Scientist: The binder covers a mostly helical surface of a Phaeodactylibacter transposase family protein, where leucines and aromatic rings lie among charged side chains.

The target is MDYRTITSKRQFKDATSYNKADFLKLLKDYEDTYFDKYGKSYEKYIEENVLEIPKLKTLGDALFFVLFKLKNDMIWGSFGLVFNMSESAAHRNFELFLSLLEETLDKKK

The starting 89-residue minibinder is MSALKRLKKLADENPSKSAEFLEKFADEVQRKIREREDDDDDDDDDEDDRRLLRRLYRYIREFLRGRRSRRQLRRIYRLAILLYFPFFN

This is the structural model for those sequences.
Amino acid sequence: MDYRTITSKRQFKDATSYNKADFLKLLKDYEDTYFDKYGKSYEKYIEENVLEIPKLKTLGDALFFVLFKLKNDMIWGSFGLVFNMSESAAHRNFELFLSLLEETLDKKK
Amino acid sequence: MSALKRLKKLADENPSKSAEFLEKFADEVQRKIREREDDDDDDDDDEDDRRLLRRLYRYIREFLRGRRSRRQLRRIYRLAILLYFPFFN
């Protein structure tokens, strides 16, 4: 699922609980947190280190993925189907990108 | 330590020691619900926001009145993470 194709305010809110403006504000902070931690952007890391394009191509995709799971709380198999990945990949990606969200929110005190 | 970090630690390690923290957190959630009952409340998006905030409040109250399980604390934490940026930052 690609969050950039969702033009309906209602559908975006249903998927994430956020309006797009708040999502983009949080995304900026999320990207900054990643860069502060690793010294390069997520997209640069993928370009340099990954043989195949991952399902979560950008931190926007990763943030949407995390918020979607938090809002909708579907079982891992179904969650993986929505995002075109295995159940185990969904779980690993969620743990990774939830951790980044936690760090991002902790910095915003 | 942020409120979210404290809640995660309690959910993972010490659910029985969470009562005072969660009573204070519930008070803050209720305050946020009241703030959204202002004249600006006629928006459909505000109705969804109030529903999620009331659910978080209900989950906290159920935890405080009940068995105070780790499962209950984790569902509180998940909602708190989701709602933190728009309502509690």

Colleague: Every structure and binding effect here is computed, and none is an experimental measurement. Each variant is compared with the best design so far, and changes are always in the binder.

Scientist: Should I expect K24→N/D40→E/F85→Y to boost binding? Only F85, on helix 4, has steady contacts, with target Y18, D22, K25, L26 and L105.

Colleague: No, expect about the same. Y85 keeps most of that packing and hydrogen-bonds to target D29, so the site seems to tolerate a hydroxyl.

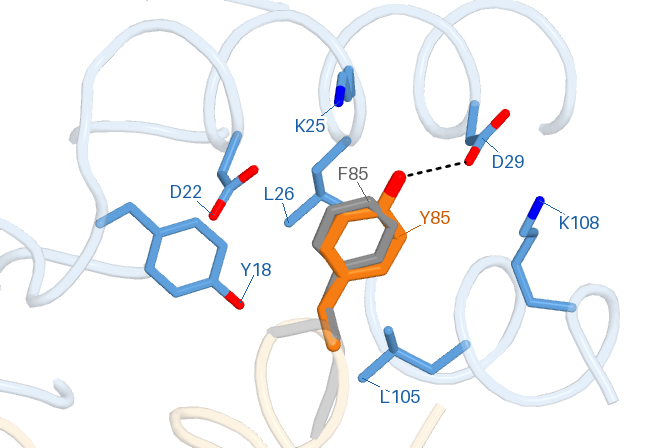
F85→Y near target Y18, L26 and D29, with the old side chain gray, the new orange and target residues blue. Dashes in these pictures mark polar contacts in a single prediction; a bond that most other predictions lack is treated as absent in the text.

Scientist: Should I prioritize Y77→K/L82→H/F85→I? Besides F85's packing, Y77 hydrogen-bonds to target E102, while L82 sits against target S17, L70 and K71 and bonds through the backbone to Y18.

Colleague: No, predicted binding falls sharply, and no reliable pose emerges. Losing two aromatic rings and making position 82 polar may strip too much hydrophobic contact.

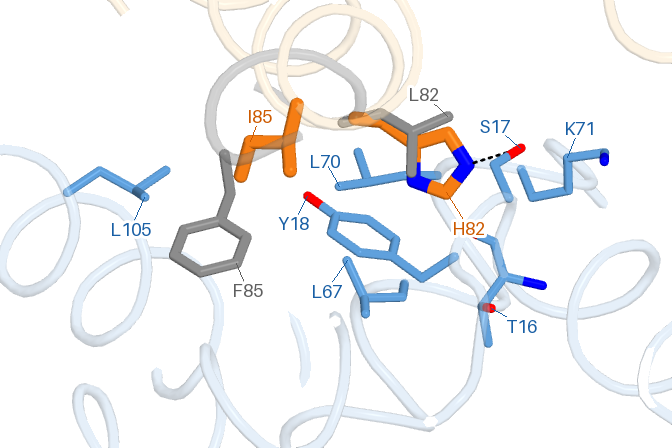
L82→H and F85→I with target Y18, L70 and L105.

Scientist: Would Y57→R/R78→Y/I81→V give me a better binder? Y57 has no steady contact, R78 touches target L70 and pairs with D73, and I81 meets target L70 and L105.

Colleague: No, a predicted equivalent. Y78 lies against target L70 and F94, and V81 against L70 and L101. Binder R75 takes up the D73 salt bridge, perhaps compensating.

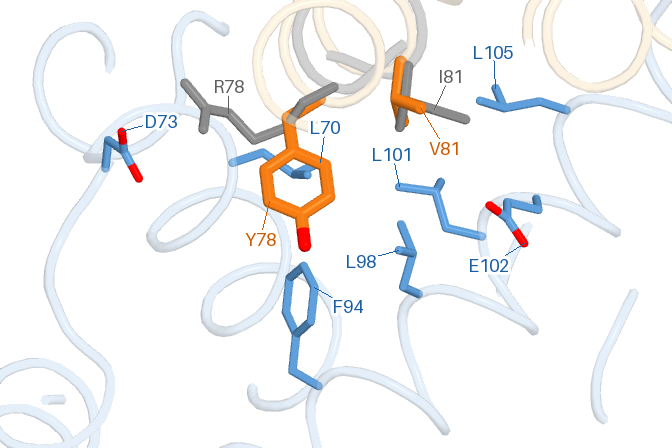
I81→V and R78→Y with target L70, F94 and L101.

Scientist: Is S2→D/K5→L/L52→F expected to increase affinity? S2 hydrogen-bonds to target D106, K5 forms a salt bridge with it, and L52 grazes target S17.

Colleague: No, a decrease is expected. F52 reaches target K71, but both bonds to target D106 vanish, with L5 merely resting against it. An aspartate near that acid may also be unwelcome.

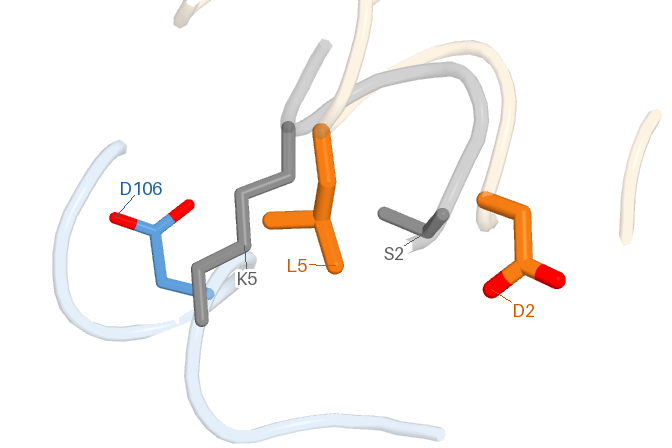
K5→L and S2→D near target D106, with the old binder laid onto the new pose.

Scientist: Suppose D44→E/L52→A/F85→Y were introduced. D44 has no steady partner, L52 brushes target S17, and F85 fills the site by target Y18.

Colleague: Probably little change in binding. E44 pairs with target R10, A52 loses contact, and Y85 packs much as phenylalanine does. The leucine at 52 apparently contributes little.

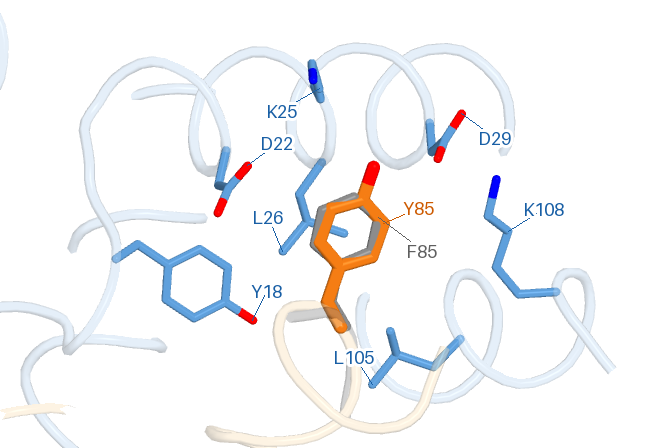
F85→Y among target Y18, K25, L26 and L105.

Scientist: Does D48→T/L82→F/F85→M keep, gain or lose binding? D48 touches target K13 near the like-charged D14, while L82 and F85 flank target Y18.

Colleague: It is likely to lose binding. T48 still touches target K13, but F82 lacks the backbone bond to target Y18, and M85 misses target D22, K25 and L26. A poorer fit at either helix 4 position could explain it.

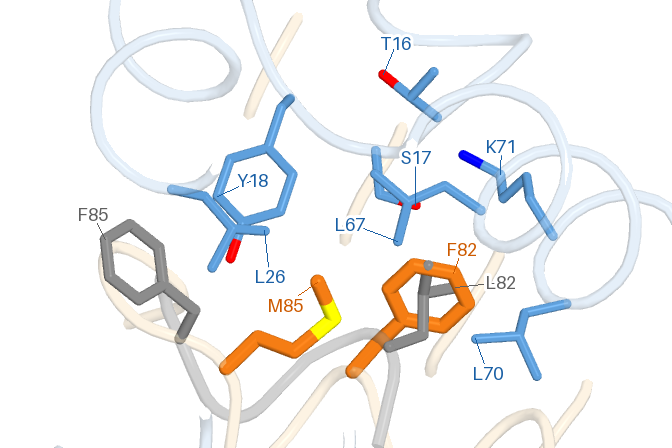
L82→F and F85→M with target Y18, L67 and L70.

Scientist: Should I expect a boost from L82→T/F85→Q/N89→D? L82 and F85 pack around target Y18, and N89 skims target K108.

Colleague: No, expect a steep decline. T82 bonds to target S17 and touches L70, but Q85 hardly reaches the target. The pose shifts, breaking bonds to target E102 and D106. These polar replacements probably anchor the helix poorly.

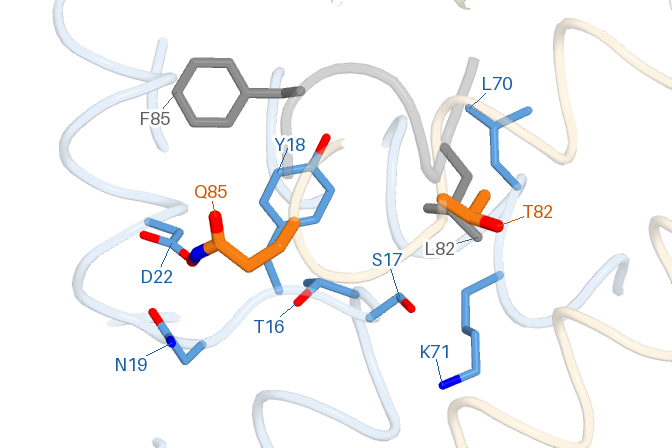
L82→T and F85→Q near target S17, D22 and L70.

Scientist: Is S2→Q/K5→R/Y84→V worth prioritizing? S2 and K5 bond to target D106, and Y84 rests on target L105.

Colleague: No, predicted binding falls. R5 keeps the salt bridge and V84 still touches target L105, but Q2 loses its hydrogen bond. That loss or the smaller side chain at 84 may be responsible.

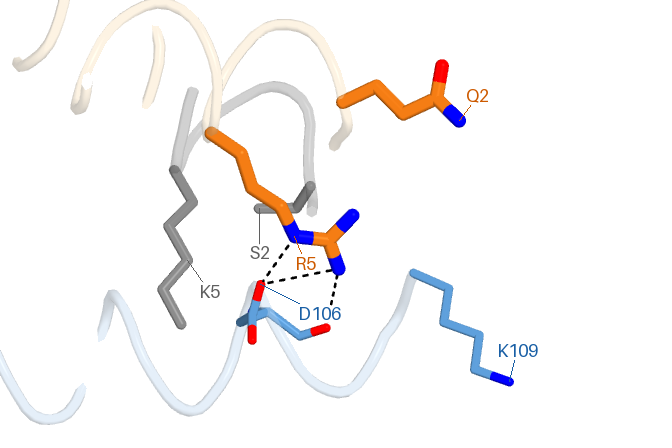
K5→R and S2→Q near target D106 and K109.

Scientist: Would ordering R78→H/I81→V/F85→Y get me a better binder? R78 touches target L70 and D73, I81 target L70 and L105, and F85 the site around target Y18.

Colleague: No, a computed equivalent. H78 meets target L70 and F94, V81 target L70 and L101, and Y85 retains target Y18, L26 and L105. New packing plausibly offsets the lost salt bridge.

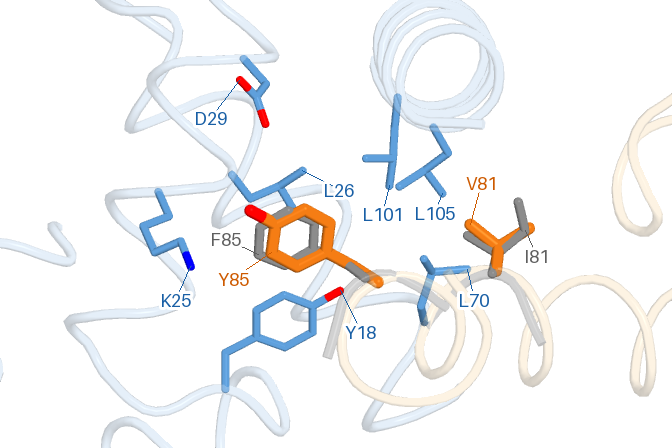
F85→Y and I81→V with target Y18, L70 and L101.

Scientist: Is L52→D/Y77→F/I81→V expected to raise affinity? L52 grazes target S17, Y77 bonds to target E102, and I81 contacts target L70 and L105.

Colleague: Yes, an increase is expected, making this the best design so far. D52 hydrogen-bonds to target S17 and pairs with K71, F77 lies against target E102, and V81 against L101. Since V81 appears in two neutral variants, the acid beside lysine is a plausible cause, though not isolated.

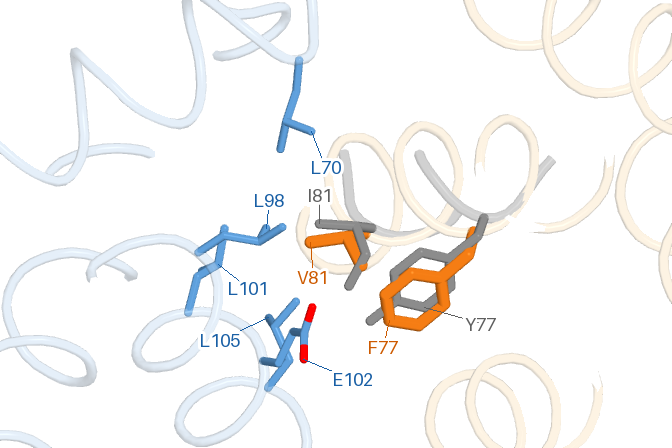
I81→V and Y77→F with target L101 and E102.

Scientist: Suppose that design takes K5→M/A26→L/R75→K. K5 now only brushes target D106, and the others lack steady contacts.

Colleague: Binding would probably change little, so these are not kept. M5 lies against target E102 and D106, perhaps just replacing a marginal contact, while L26 and K75 find no partner.

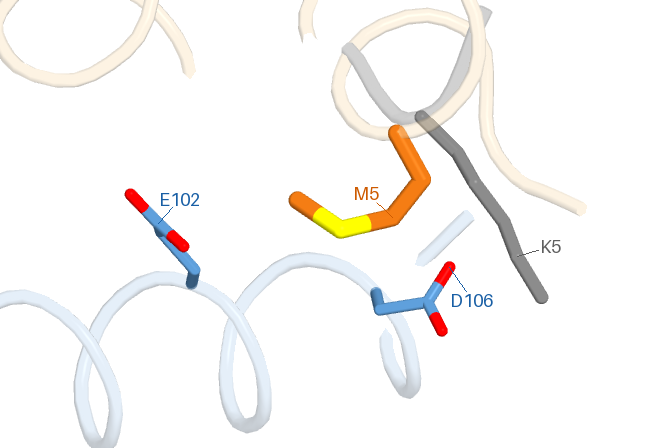
K5→M beside target E102 and D106.

Scientist: Does M1→E/K5→M/R78→H keep, gain or lose binding? M1 touches target K109 and bonds to it through the backbone, K5 brushes target D106, and R78 rests on target L70.

Colleague: It is likely to gain, and becomes the best design so far. E1 has no steady contact, M5 touches target D106, and H78 adds target F94 to L70. With arginine's salt bridge already gone, a ring may suit 78 better, but no change earns credit alone.

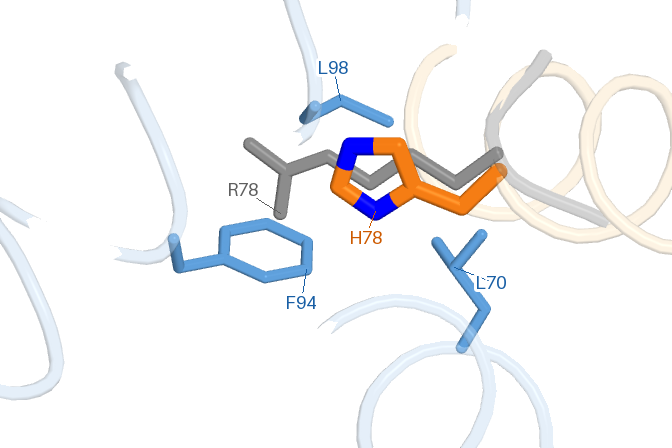
R78→H with target L70, F94 and L98.

Scientist: Should I expect S2→R/L82→H/L83→S to boost binding? S2 bonds to target D106, L82 nestles among target S17, L67, L70 and K71, and L83 skims target S17.

Colleague: No, expect a severe decline, with no dependable pose. Both variants containing H82 fare this way, suggesting that the position needs a nonpolar side chain, although each has other changes.

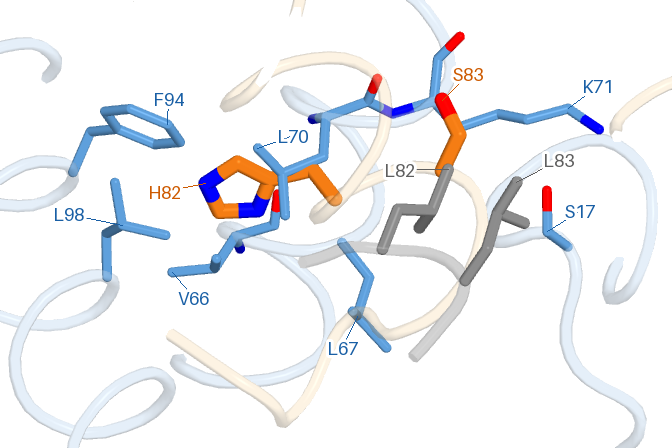
L82→H and L83→S near target S17, L67 and L70, with the variant laid onto the earlier design's pose.

Scientist: Should I prioritize D49→N/D52→G/F85→S? D49 pairs with target K13, D52 bonds to target S17 and K71, and F85 spans target Y18 to L105.

Colleague: No, predicted binding drops heavily. N49 keeps a hydrogen bond to target K13, G52 contacts nothing, and S85 reaches only target Y18. Losing two acids and a large ring probably weakens both parts of the interface.

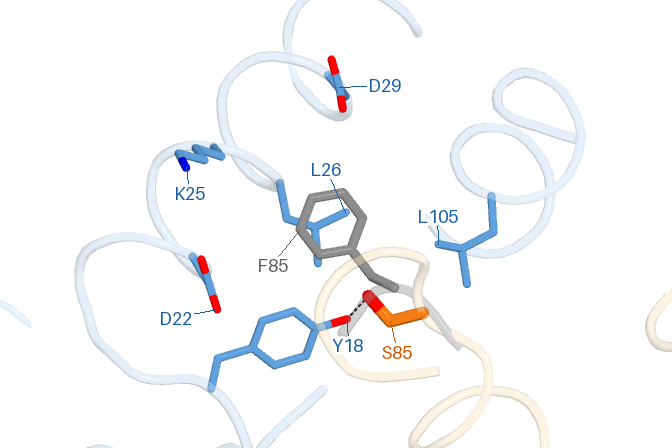
F85→S with target Y18, L26 and L105.

Scientist: Would F85→W/P86→L/N89→Q give a better binder? F85 occupies its usual site, P86 touches target Y18, and N89 has no steady partner.

Colleague: Yes, a better one by prediction, and now the best design so far. W85 keeps all of phenylalanine's partners, L86 covers target S17, Y18 and D22, and Q89 grazes target K108. Burying more surface around target Y18 may explain the gain.

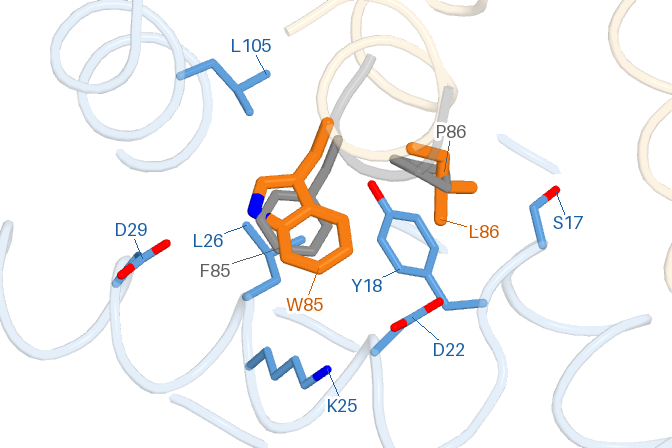
F85→W and P86→L with target S17, Y18 and D22.

Scientist: Is E23→R/A26→L/L79→H expected to increase affinity? None of these holds a steady target contact.

Colleague: No, a large decrease is expected. The replacements make no steady contacts either, yet W85 loses target D22 and K25, and L82 its backbone bond to target Y18. Direct contacts don't explain this; the binder's fold may be disturbed.

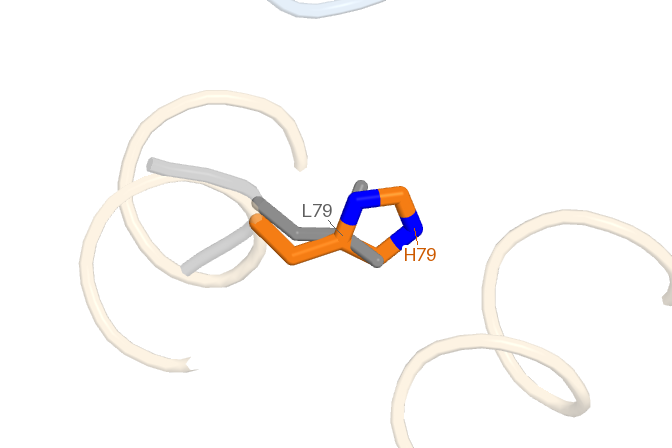
L79→H, with no target residue close enough to draw.

Scientist: What if K9→R/R75→K/L79→H were introduced? Only R75 reaches the target, brushing D73.

Colleague: Probably little change in binding, so the design stays. H79 skims target L70, and the others have no steady partner. H79 is tolerated here, which points to R23 or the combination in the previous decline.

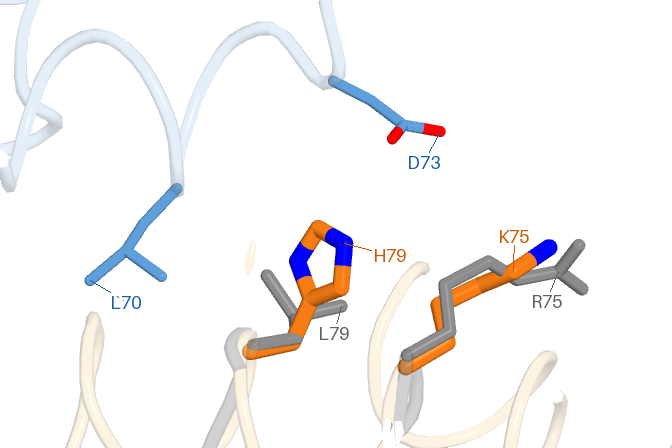
R75→K and L79→H near target L70 and D73.

Scientist: Does D45→P/D49→E/Y84→H keep, gain or lose binding? D45 pairs with target K9 and touches K13, D49 pairs with target K13, and Y84 rests on target L105.

Colleague: It is likely to lose a great deal. E49 and H84 keep their partners, but P45 has none, and W85 loses target L105. Proline may distort helix 3, or histidine may pack less well.

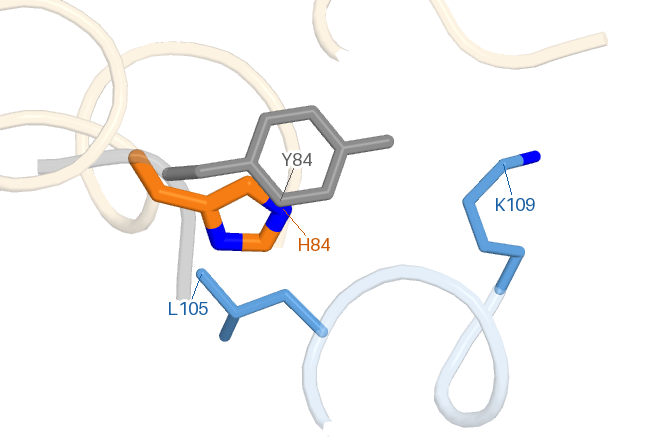
Y84→H beside target L105 and K109.

Scientist: Which design is best overall?

Colleague: The one combining L52→D/Y77→F/I81→V, M1→E/K5→M/R78→H and F85→W/P86→L/N89→Q. It has a confidently modelled interface and is predicted to bind far better than the start.

Its sequence is ESALMRLKKLADENPSKSAEFLEKFADEVQRKIREREDDDDDDDDDEDDRRDLRRLYRYIREFLRGRRSRRQLRRIFHLAVLLYWLFFQ

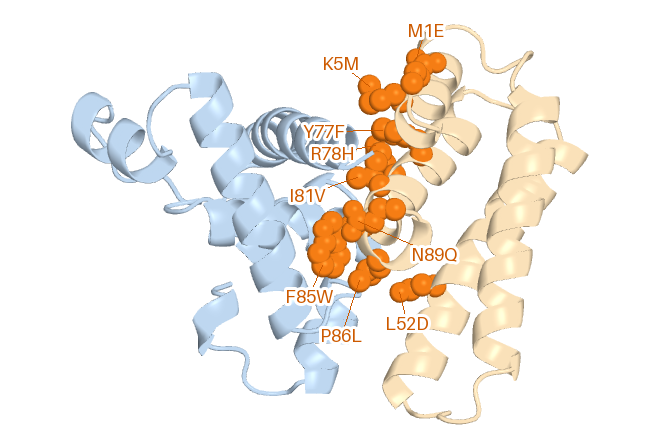
The final complex, with the target pale blue, the binder pale orange and side chains differing from the start as orange spheres.

Scientist: What does this target want from a binder?

Colleague: The predictions favor a largely hydrophobic helix 4: leucine at 82 against target L70, a large aromatic at 85 between target Y18 and L105, and tyrosine at 84 on target L105. The best design adds L86 over target Y18, a ring at 78 by target F94, and F77 and V81 by target E102 and L101.

They also favor acids at binder positions 45, 48, 49 and 52, facing target K9, K13 and K71, with binder S2 and K8 bonding to target D106 and E102. They argue against polar residues at 82, nonaromatic ones at 85, replacing S2 and putting proline at 45, although all these come bundled with other changes. Even positions away from the interface cannot be assumed safe to change.